# Substitutions in an antibody Fv against a YdeI/OmpD-like protein

The target was a bacteriocin resistance YdeI/OmpD-like protein, or possibly one domain of it.

Target sequence: MPSKNISEGVVHRLPNDLRKTLLADENTLELWENITPLARNEWICWVEDAKREDTRLKRINRVSSDLKAGKRRPCCWPGCPHRKK

Starting Fv: VH: DVQLQESGPSLVKPSQTLSLTCSVTGDSNTSRAWSWIRKFPGNRLEYMGYVAYYGRTFYNPSLKSRISITRDTSKNQYYLDLNSVTTEDTATYYCANRLGEYWGQGTLVTVSA VL: DIVLTQSPATLSVTPGNSVSLSCRASQSIDDELHWYQQKSHESPRLLIKAANKRESGIPSRFSGSGSGTDFTLSINSVETEDFGMYFCQQALELPLTFGGGTKLEIK

In silico complex, binder last:
Amino acid sequence: MPSKNISEGVVHRLPNDLRKTLLADENTLELWENITPLARNEWICWVEDAKREDTRLKRINRVSSDLKAGKRRPCCWPGCPHRKK
Amino acid sequence: DVQLQESGPSLVKPSQTLSLTCSVTGDSNTSRAWSWIRKFPGNRLEYMGYVAYYGRTFYNPSLKSRISITRDTSKNQYYLDLNSVTTEDTATYYCANRLGEYWGQGTLVTVSA
Amino acid sequence: DIVLTQSPATLSVTPGNSVSLSCRASQSIDDELHWYQQKSHESPRLLIKAANKRESGIPSRFSGSGSGTDFTLSINSVETEDFGMYFCQQALELPLTFGGGTKLEIK
């Protein structure tokens, strides 16, 4: 399987808007690459769970700030319902 | 201003190890990943690999474990070792950050008996 | 590996005229295509990232377009300092790969 330049989740692909935000800030990118595939999957699923575009954008920005604050997974979220494949 | 400088020998004999250093100055960002890229005669560019600040690496499979990229973050220096070189490894070698925003001036390495 | 095919290999142009340089990917790379300029005896310089995002300090006569497999770098009103090599590079999959380049030269 070809490796992606930016790591993805276990069952979730990295959506383009989140990918762009990760690429815009090399510190955030390195933190993203340094968490587990399962953790990346939780962040992606949480971003995609947003119903509104403005909420989605807020969550994308929150991925960056929370990673920089040392968070490994989205706070106060029940977790990805799309469990292991 | 972020500046990158490659250093090392300009002539290496076949079967030896090519070793280069990338020195980075003027960079306030402490978590970048740094890449090595080479340009062969005839203008073909090849991405060789990277080392992340936290130590994770990627190596181009075309280099078949001949490659090692390491770092000394206290000196802000990044090192390329390419083992068992042949004349086909003659190229200009560049270091760059992973996102391609900053490049060194390049250093020509000739592999010749 | 993703192959990038650049055409033409050489493009001769009189300063003041406009040109377009092509890069075609062997599979979809979304918008993960970057353009570099390399003049004689210089290192590569990032011009355009993500198909159409001009880097800071790059003159507005440079623009990029395309997505998927077909990408174009356009230079409006070529200036004498624009002559040199142009490379596209995909950043979607490892290993990152470069096109073979287009040489832009004076007619």

The site comprised a loop from Pro2 to Ile6 and a helical surface from Asn16 to Asn34, with basic Arg19 and Lys20 followed by acidic Glu26, Glu30 and Glu33. Numbering is sequential along each chain. Antibody residues are marked heavy or light, and unmarked residues belong to the target. All structures and outcomes here were computed, not measured.

## Heavy N97G and heavy E101D

In complex with the target, this variant was predicted to have sharply reduced affinity. Heavy Asn97, in CDR-H3, had hydrogen-bonded to Glu26, while heavy Glu101 lay near that same negative charge. Glycine removed the bonding group and aspartate kept the like charge, but the variant could not be placed reliably, so neither was singled out.

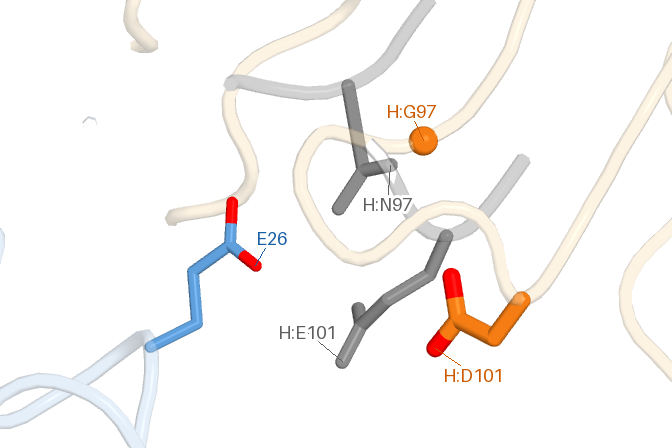
Heavy N97G and E101D near Glu26, with old side chains gray, new ones orange and target residues blue. Each close-up shows one of several predicted models, with close polar atoms joined by dashes; the text counts only contacts that most of the models share.

## Heavy R32K and heavy Y54K

With these substitutions, the predicted verdict for binding was severe impairment. Heavy Arg32, in CDR-H1, had packed and formed a salt bridge with Glu26, and heavy Tyr54, in CDR-H2, had rested on Glu30 and Asn34. No trustworthy pose emerged. Lysine suits an acidic surface in charge, but may have lacked the shape of either flat group it replaced.

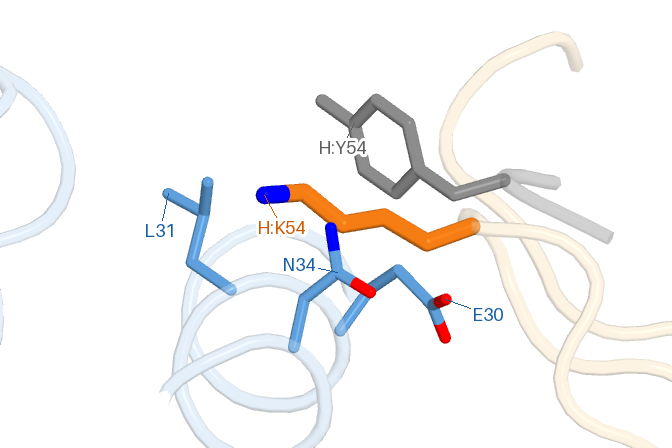
Heavy Y54K overlaid on the earlier pose, beside Glu30, Leu31 and Asn34.

## Heavy N29R and heavy Y54E

Relative to the running best, this pair greatly lowered predicted affinity. Heavy Asn29, in CDR-H1, lost the amide that had hydrogen-bonded to Asn27, and heavy Tyr54 gave way to an acid beside Glu30. Repulsion was a plausible cause, though the pose was uncertain and the bulky arginine could also have contributed.

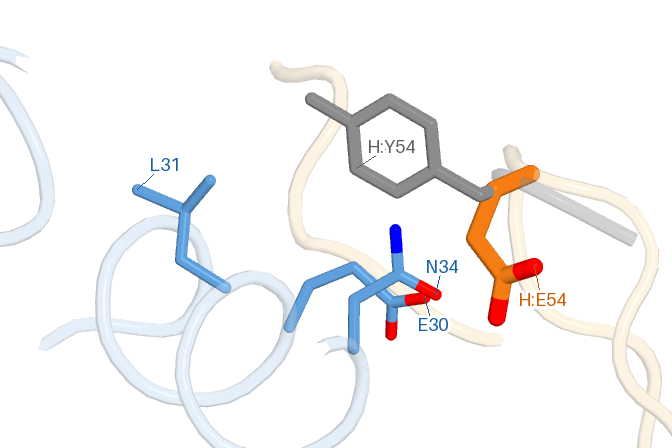
Heavy Y54E overlaid on the earlier pose, beside Glu30, Leu31 and Asn34.

## Light D30Y and light E93D

As far as predicted binding went, this pair was strongly detrimental. Light Asp30, in CDR-L1, had formed a salt bridge with Arg19, which tyrosine cannot do. Light Glu93, in CDR-L3, had packed on Pro2 and paired with Lys4, perhaps beyond the reach of aspartate. Without a dependable pose, these explanations remained tentative.

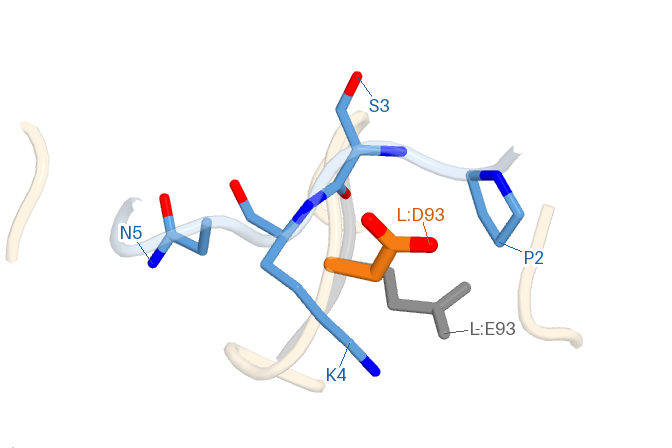
Light E93D overlaid on the earlier pose, beside the loop from Pro2 to Asn5.

## Heavy N29G

In the modelled complex, heavy N29G was an affinity-enhancing change, and the variant became the running best. The hydrogen bond to Asn27 disappeared, and glycine only grazed that residue. However, heavy Ser31 gained a backbone hydrogen bond to Asn27 and packing on Glu30, while heavy Tyr53 gained a backbone hydrogen bond to Glu30. Glycine's small size or flexibility probably let its neighbors settle against the helix.

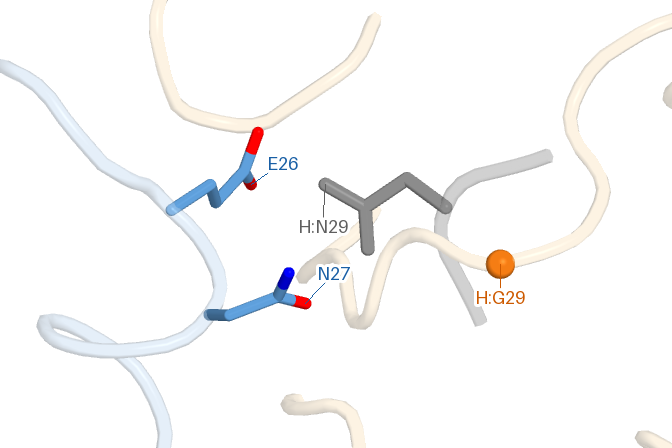
Heavy N29G beside Glu26 and Asn27.

## Heavy G29D and heavy R98Y

When these were introduced, the computed verdict was major impairment of binding. Heavy Arg98, in CDR-H3, had linked both parts of the site, hydrogen-bonding to the Asn5 backbone and forming salt bridges with Glu30 and Glu33. Tyrosine removed that charge, while aspartate replaced the glycine near an acidic surface. Either could have been responsible, and the new pose was too uncertain to interpret.

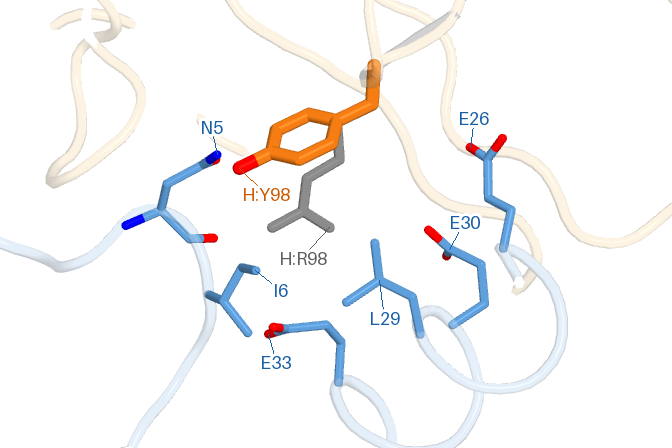
Heavy R98Y overlaid on the earlier pose, among Asn5, Ile6, Glu26, Leu29, Glu30 and Glu33.

## Heavy A52S and light L92W

Compared with the running best, predicted affinity was raised, and both substitutions were carried forward. Heavy position 52, in CDR-H2, made only marginal contact with Glu30 as either residue. In CDR-L3, light Trp92 kept leucine's backbone hydrogen bond with Asn5 and added packing on Lys4, although light Leu94 lost its packing on Ser3 and Lys4. A broad indole suits lysine's long hydrocarbon stem, but neither substitution was tested alone.

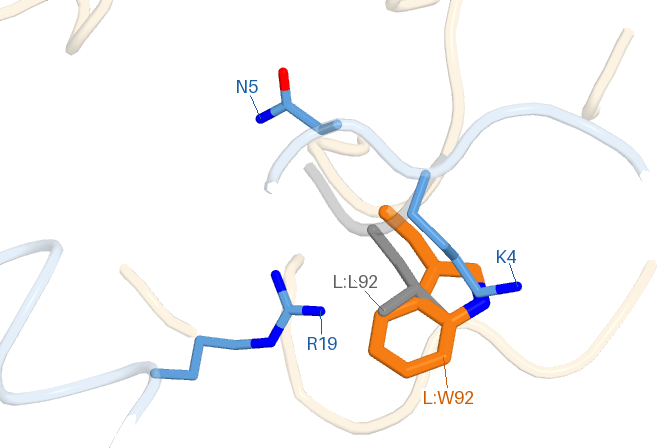
Light L92W with Lys4, Asn5 and Arg19.

## Heavy Y54F

For predicted binding, heavy Y54F was highly detrimental. Phenylalanine still packed on Glu30 and Leu31 but no longer on Asn34. Heavy Arg98 lost its bonds to Glu30 and the Asn5 backbone and bonded to the Leu23 backbone instead, while light Ala91 switched from Asn5 to Ser3. The penalty may have reflected this wider rearrangement more than the missing hydroxyl itself.

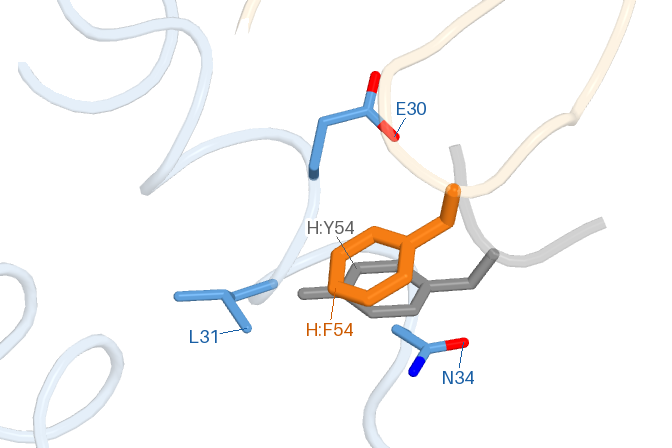
Heavy Y54F against Glu30, Leu31 and Asn34.

## Heavy R56I

In complex with the target, heavy R56I was computed to reduce affinity greatly. This CDR-H2 arginine only brushed Glu33 and Asn34 in the running best, as did isoleucine, and light Glu93 lost its packing on Pro2. The contacts did not explain so large an effect. Losing a positive charge near the acidic helix was one possibility.

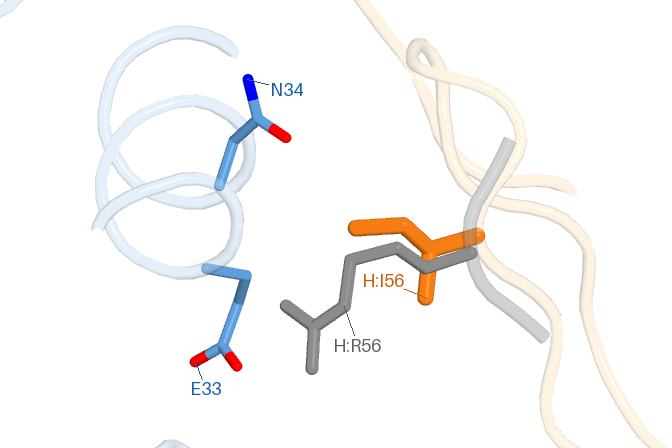
Heavy R56I near Glu33 and Asn34.

## Light D31Y and light L94Y

With both tyrosines introduced, the prediction was for severely impaired binding. Light Asp31, in CDR-L1, had formed a salt bridge with Lys20. Light Leu94, in CDR-L3, had packed on Asn5 and shared a backbone hydrogen bond with Ser3. No convincing pose was found, so lost charge pairing could not be distinguished from crowding at the target's loop.

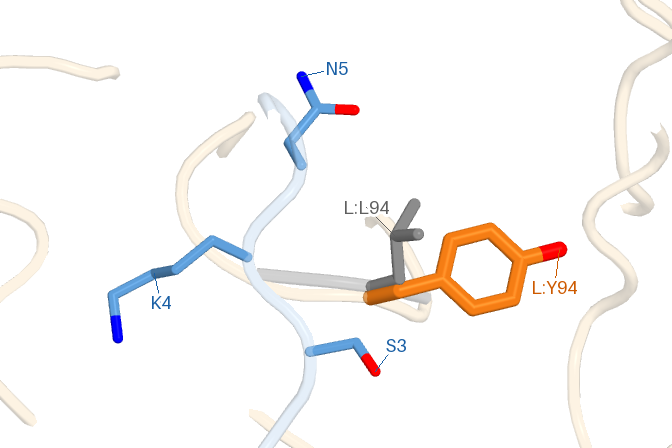
Light L94Y overlaid on the earlier pose, beside Ser3, Lys4 and Asn5.

## Heavy E101R and light E93Y

Against the running best, this pair raised predicted affinity, and both were retained. Heavy Arg101 made no persistent target contact, but the like charge beside Glu26 was gone. Light Tyr93 packed on both Pro2 and Lys4, where glutamate had by then packed only on Pro2.

Elsewhere, heavy Arg98 gained a hydrogen bond to Asn5, light Trp92 packed on Arg19 and light Leu94 returned to Lys4, while heavy Ala33 lost its backbone hydrogen bond to Glu26. Relieved repulsion and broader packing could both have helped.

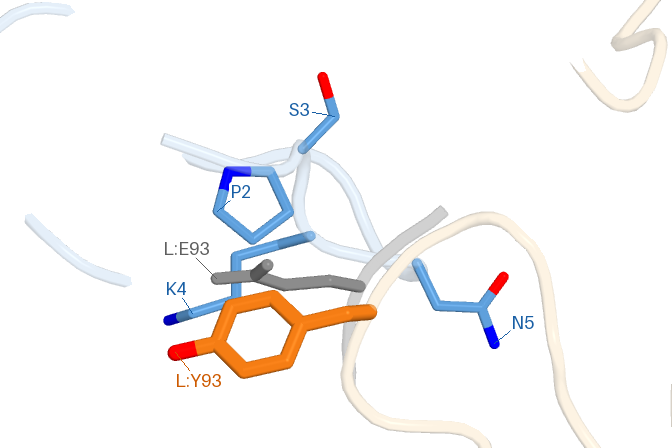
Light E93Y along Pro2, Ser3, Lys4 and Asn5.

## Heavy A33Y and heavy L99H

As far as modelled binding went, this variant was very detrimental. In CDR-H1, heavy Ala33 had scarcely met Glu30, whereas tyrosine packed on Leu29 and Glu30 and made a backbone hydrogen bond to Glu26. In CDR-H3, heavy Leu99 had packed on Leu23 and Glu26, but histidine only skimmed Glu26. Heavy Ser31 also surrendered its contacts with Asn27, which heavy Arg32 took up. The added contacts apparently did not compensate for the lost nonpolar packing and rearranged loop.

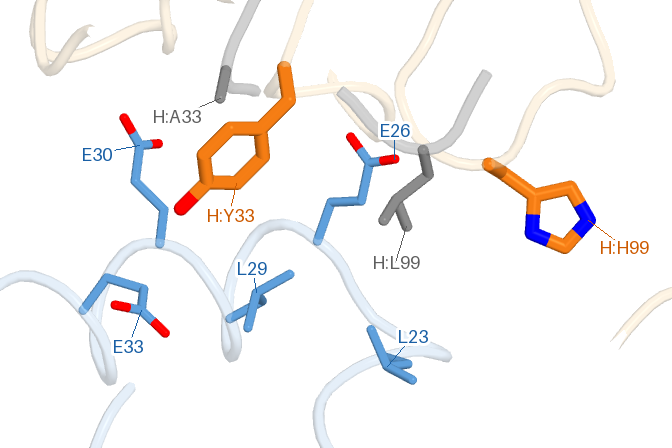
Heavy A33Y and L99H with Leu23, Glu26, Leu29, Glu30 and Glu33.

## Heavy Y54F and light K53E

In the predicted complex, this pair was roughly affinity-neutral and was not retained. Heavy Phe54 kept tyrosine's packing on Glu30, Leu31 and Asn34. In CDR-L2, light Glu53 formed a salt bridge with Lys20, where lysine had made no lasting contact. The bridge might have offset a cost, or this background might simply have tolerated phenylalanine.

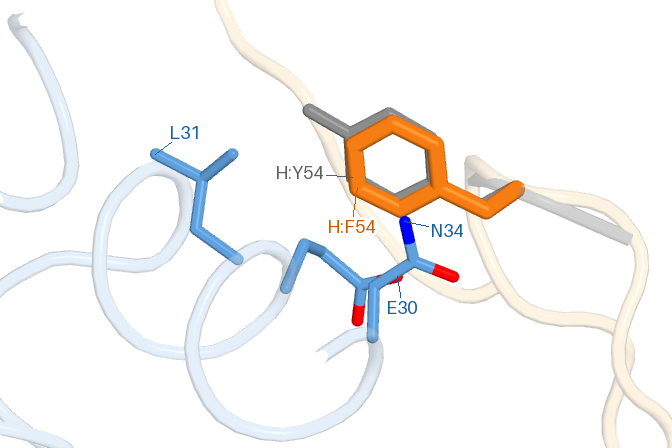
Heavy Y54F, from the variant with light K53E, beside Glu30, Leu31 and Asn34.

## Heavy Y54F and light E55L

With these introduced, the predicted verdict for binding was essentially no change, and the running best stood. Heavy Phe54 again preserved the ring's packing, while light position 55, in CDR-L2, had no steady target contact before or after. Tolerance without a new salt bridge suggested that the hydroxyl's importance depended on the surrounding sequence.

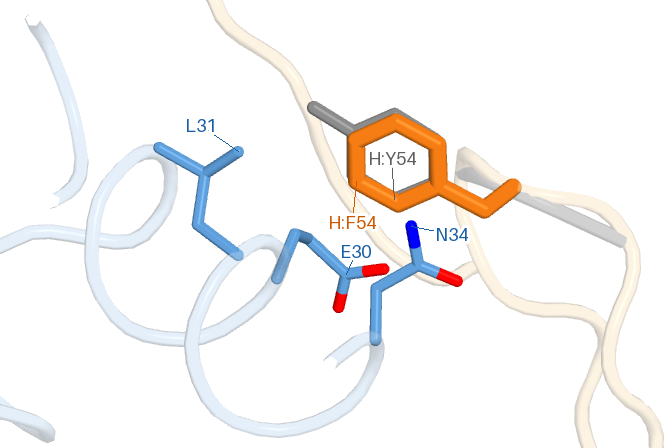
Heavy Y54F, from the variant with light E55L, beside Glu30, Leu31 and Asn34.

## Heavy S31L

Relative to the running best, heavy S31L neither appreciably raised nor lowered predicted affinity, and it was not kept. Serine had hydrogen-bonded to Asn27 and packed on Asn27 and Glu30, whereas leucine only grazed Glu26. Heavy Tyr53 also lost its hold on Glu30. Heavy Arg32 seemed to compensate, trading its Glu26 salt bridge for a backbone hydrogen bond and gaining packing on Asn27 and Glu30.

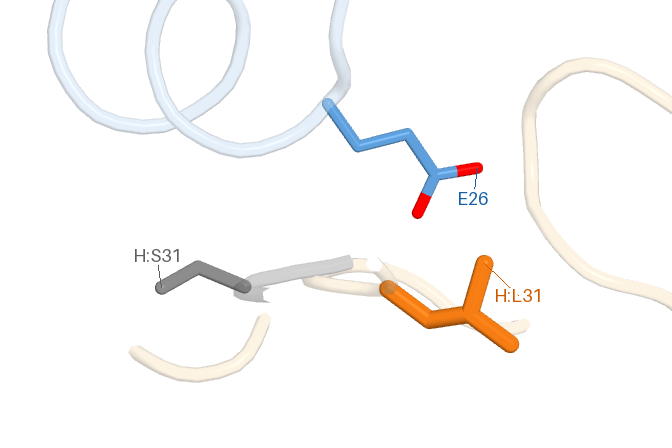
Heavy S31L near Glu26, with the old binder overlaid on the new pose.

## The resulting design and what the target favors

The best design carried heavy N29G, A52S and E101R with light L92W and E93Y. It was predicted to bind far better than the starting Fv, with a confidently modelled interface.

Final Fv: VH: DVQLQESGPSLVKPSQTLSLTCSVTGDSGTSRAWSWIRKFPGNRLEYMGYVSYYGRTFYNPSLKSRISITRDTSKNQYYLDLNSVTTEDTATYYCANRLGRYWGQGTLVTVSA VL: DIVLTQSPATLSVTPGNSVSLSCRASQSIDDELHWYQQKSHESPRLLIKAANKRESGIPSRFSGSGSGTDFTLSINSVETEDFGMYFCQQAWYLPLTFGGGTKLEIK

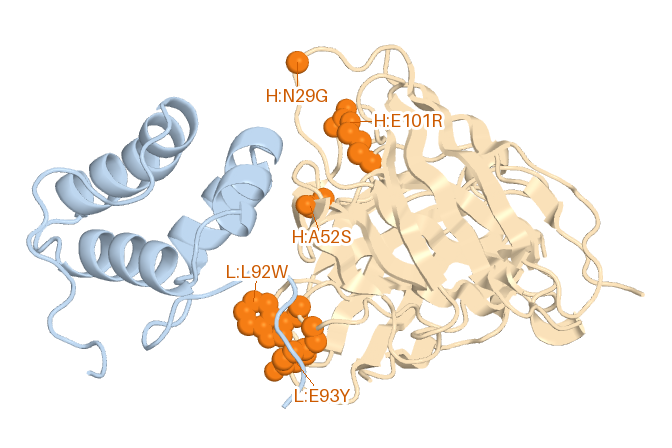
The final complex, with the target pale blue, the binder pale orange and side chains that differ from the start as orange spheres.

On the acidic helical surface, the predictions favored positive and hydrogen-bonding groups: heavy Arg32 and heavy Asn97 at Glu26, heavy Arg98 between Glu30 and Asn5, and heavy Arg56 near Glu33. They also favored glycine at heavy 29, nonpolar heavy Leu99 against Leu23, and an aromatic ring at heavy 54, most dependably tyrosine.

The basic patch at Arg19 and Lys20 was matched by light Asp30, Asp31 and Glu32. The target's loop was held by backbone hydrogen bonds from light 91, 92 and 94, with aromatic light Trp92 and Tyr93 and the leucines at light 94 and 96 packed against it.

The predictions argued against stripping these charges, placing acids near the target's glutamates, putting a charge at heavy 54, or enlarging heavy 33 and light 94. Most of that evidence came from paired substitutions, so it spoke more firmly to the combinations than to any single position.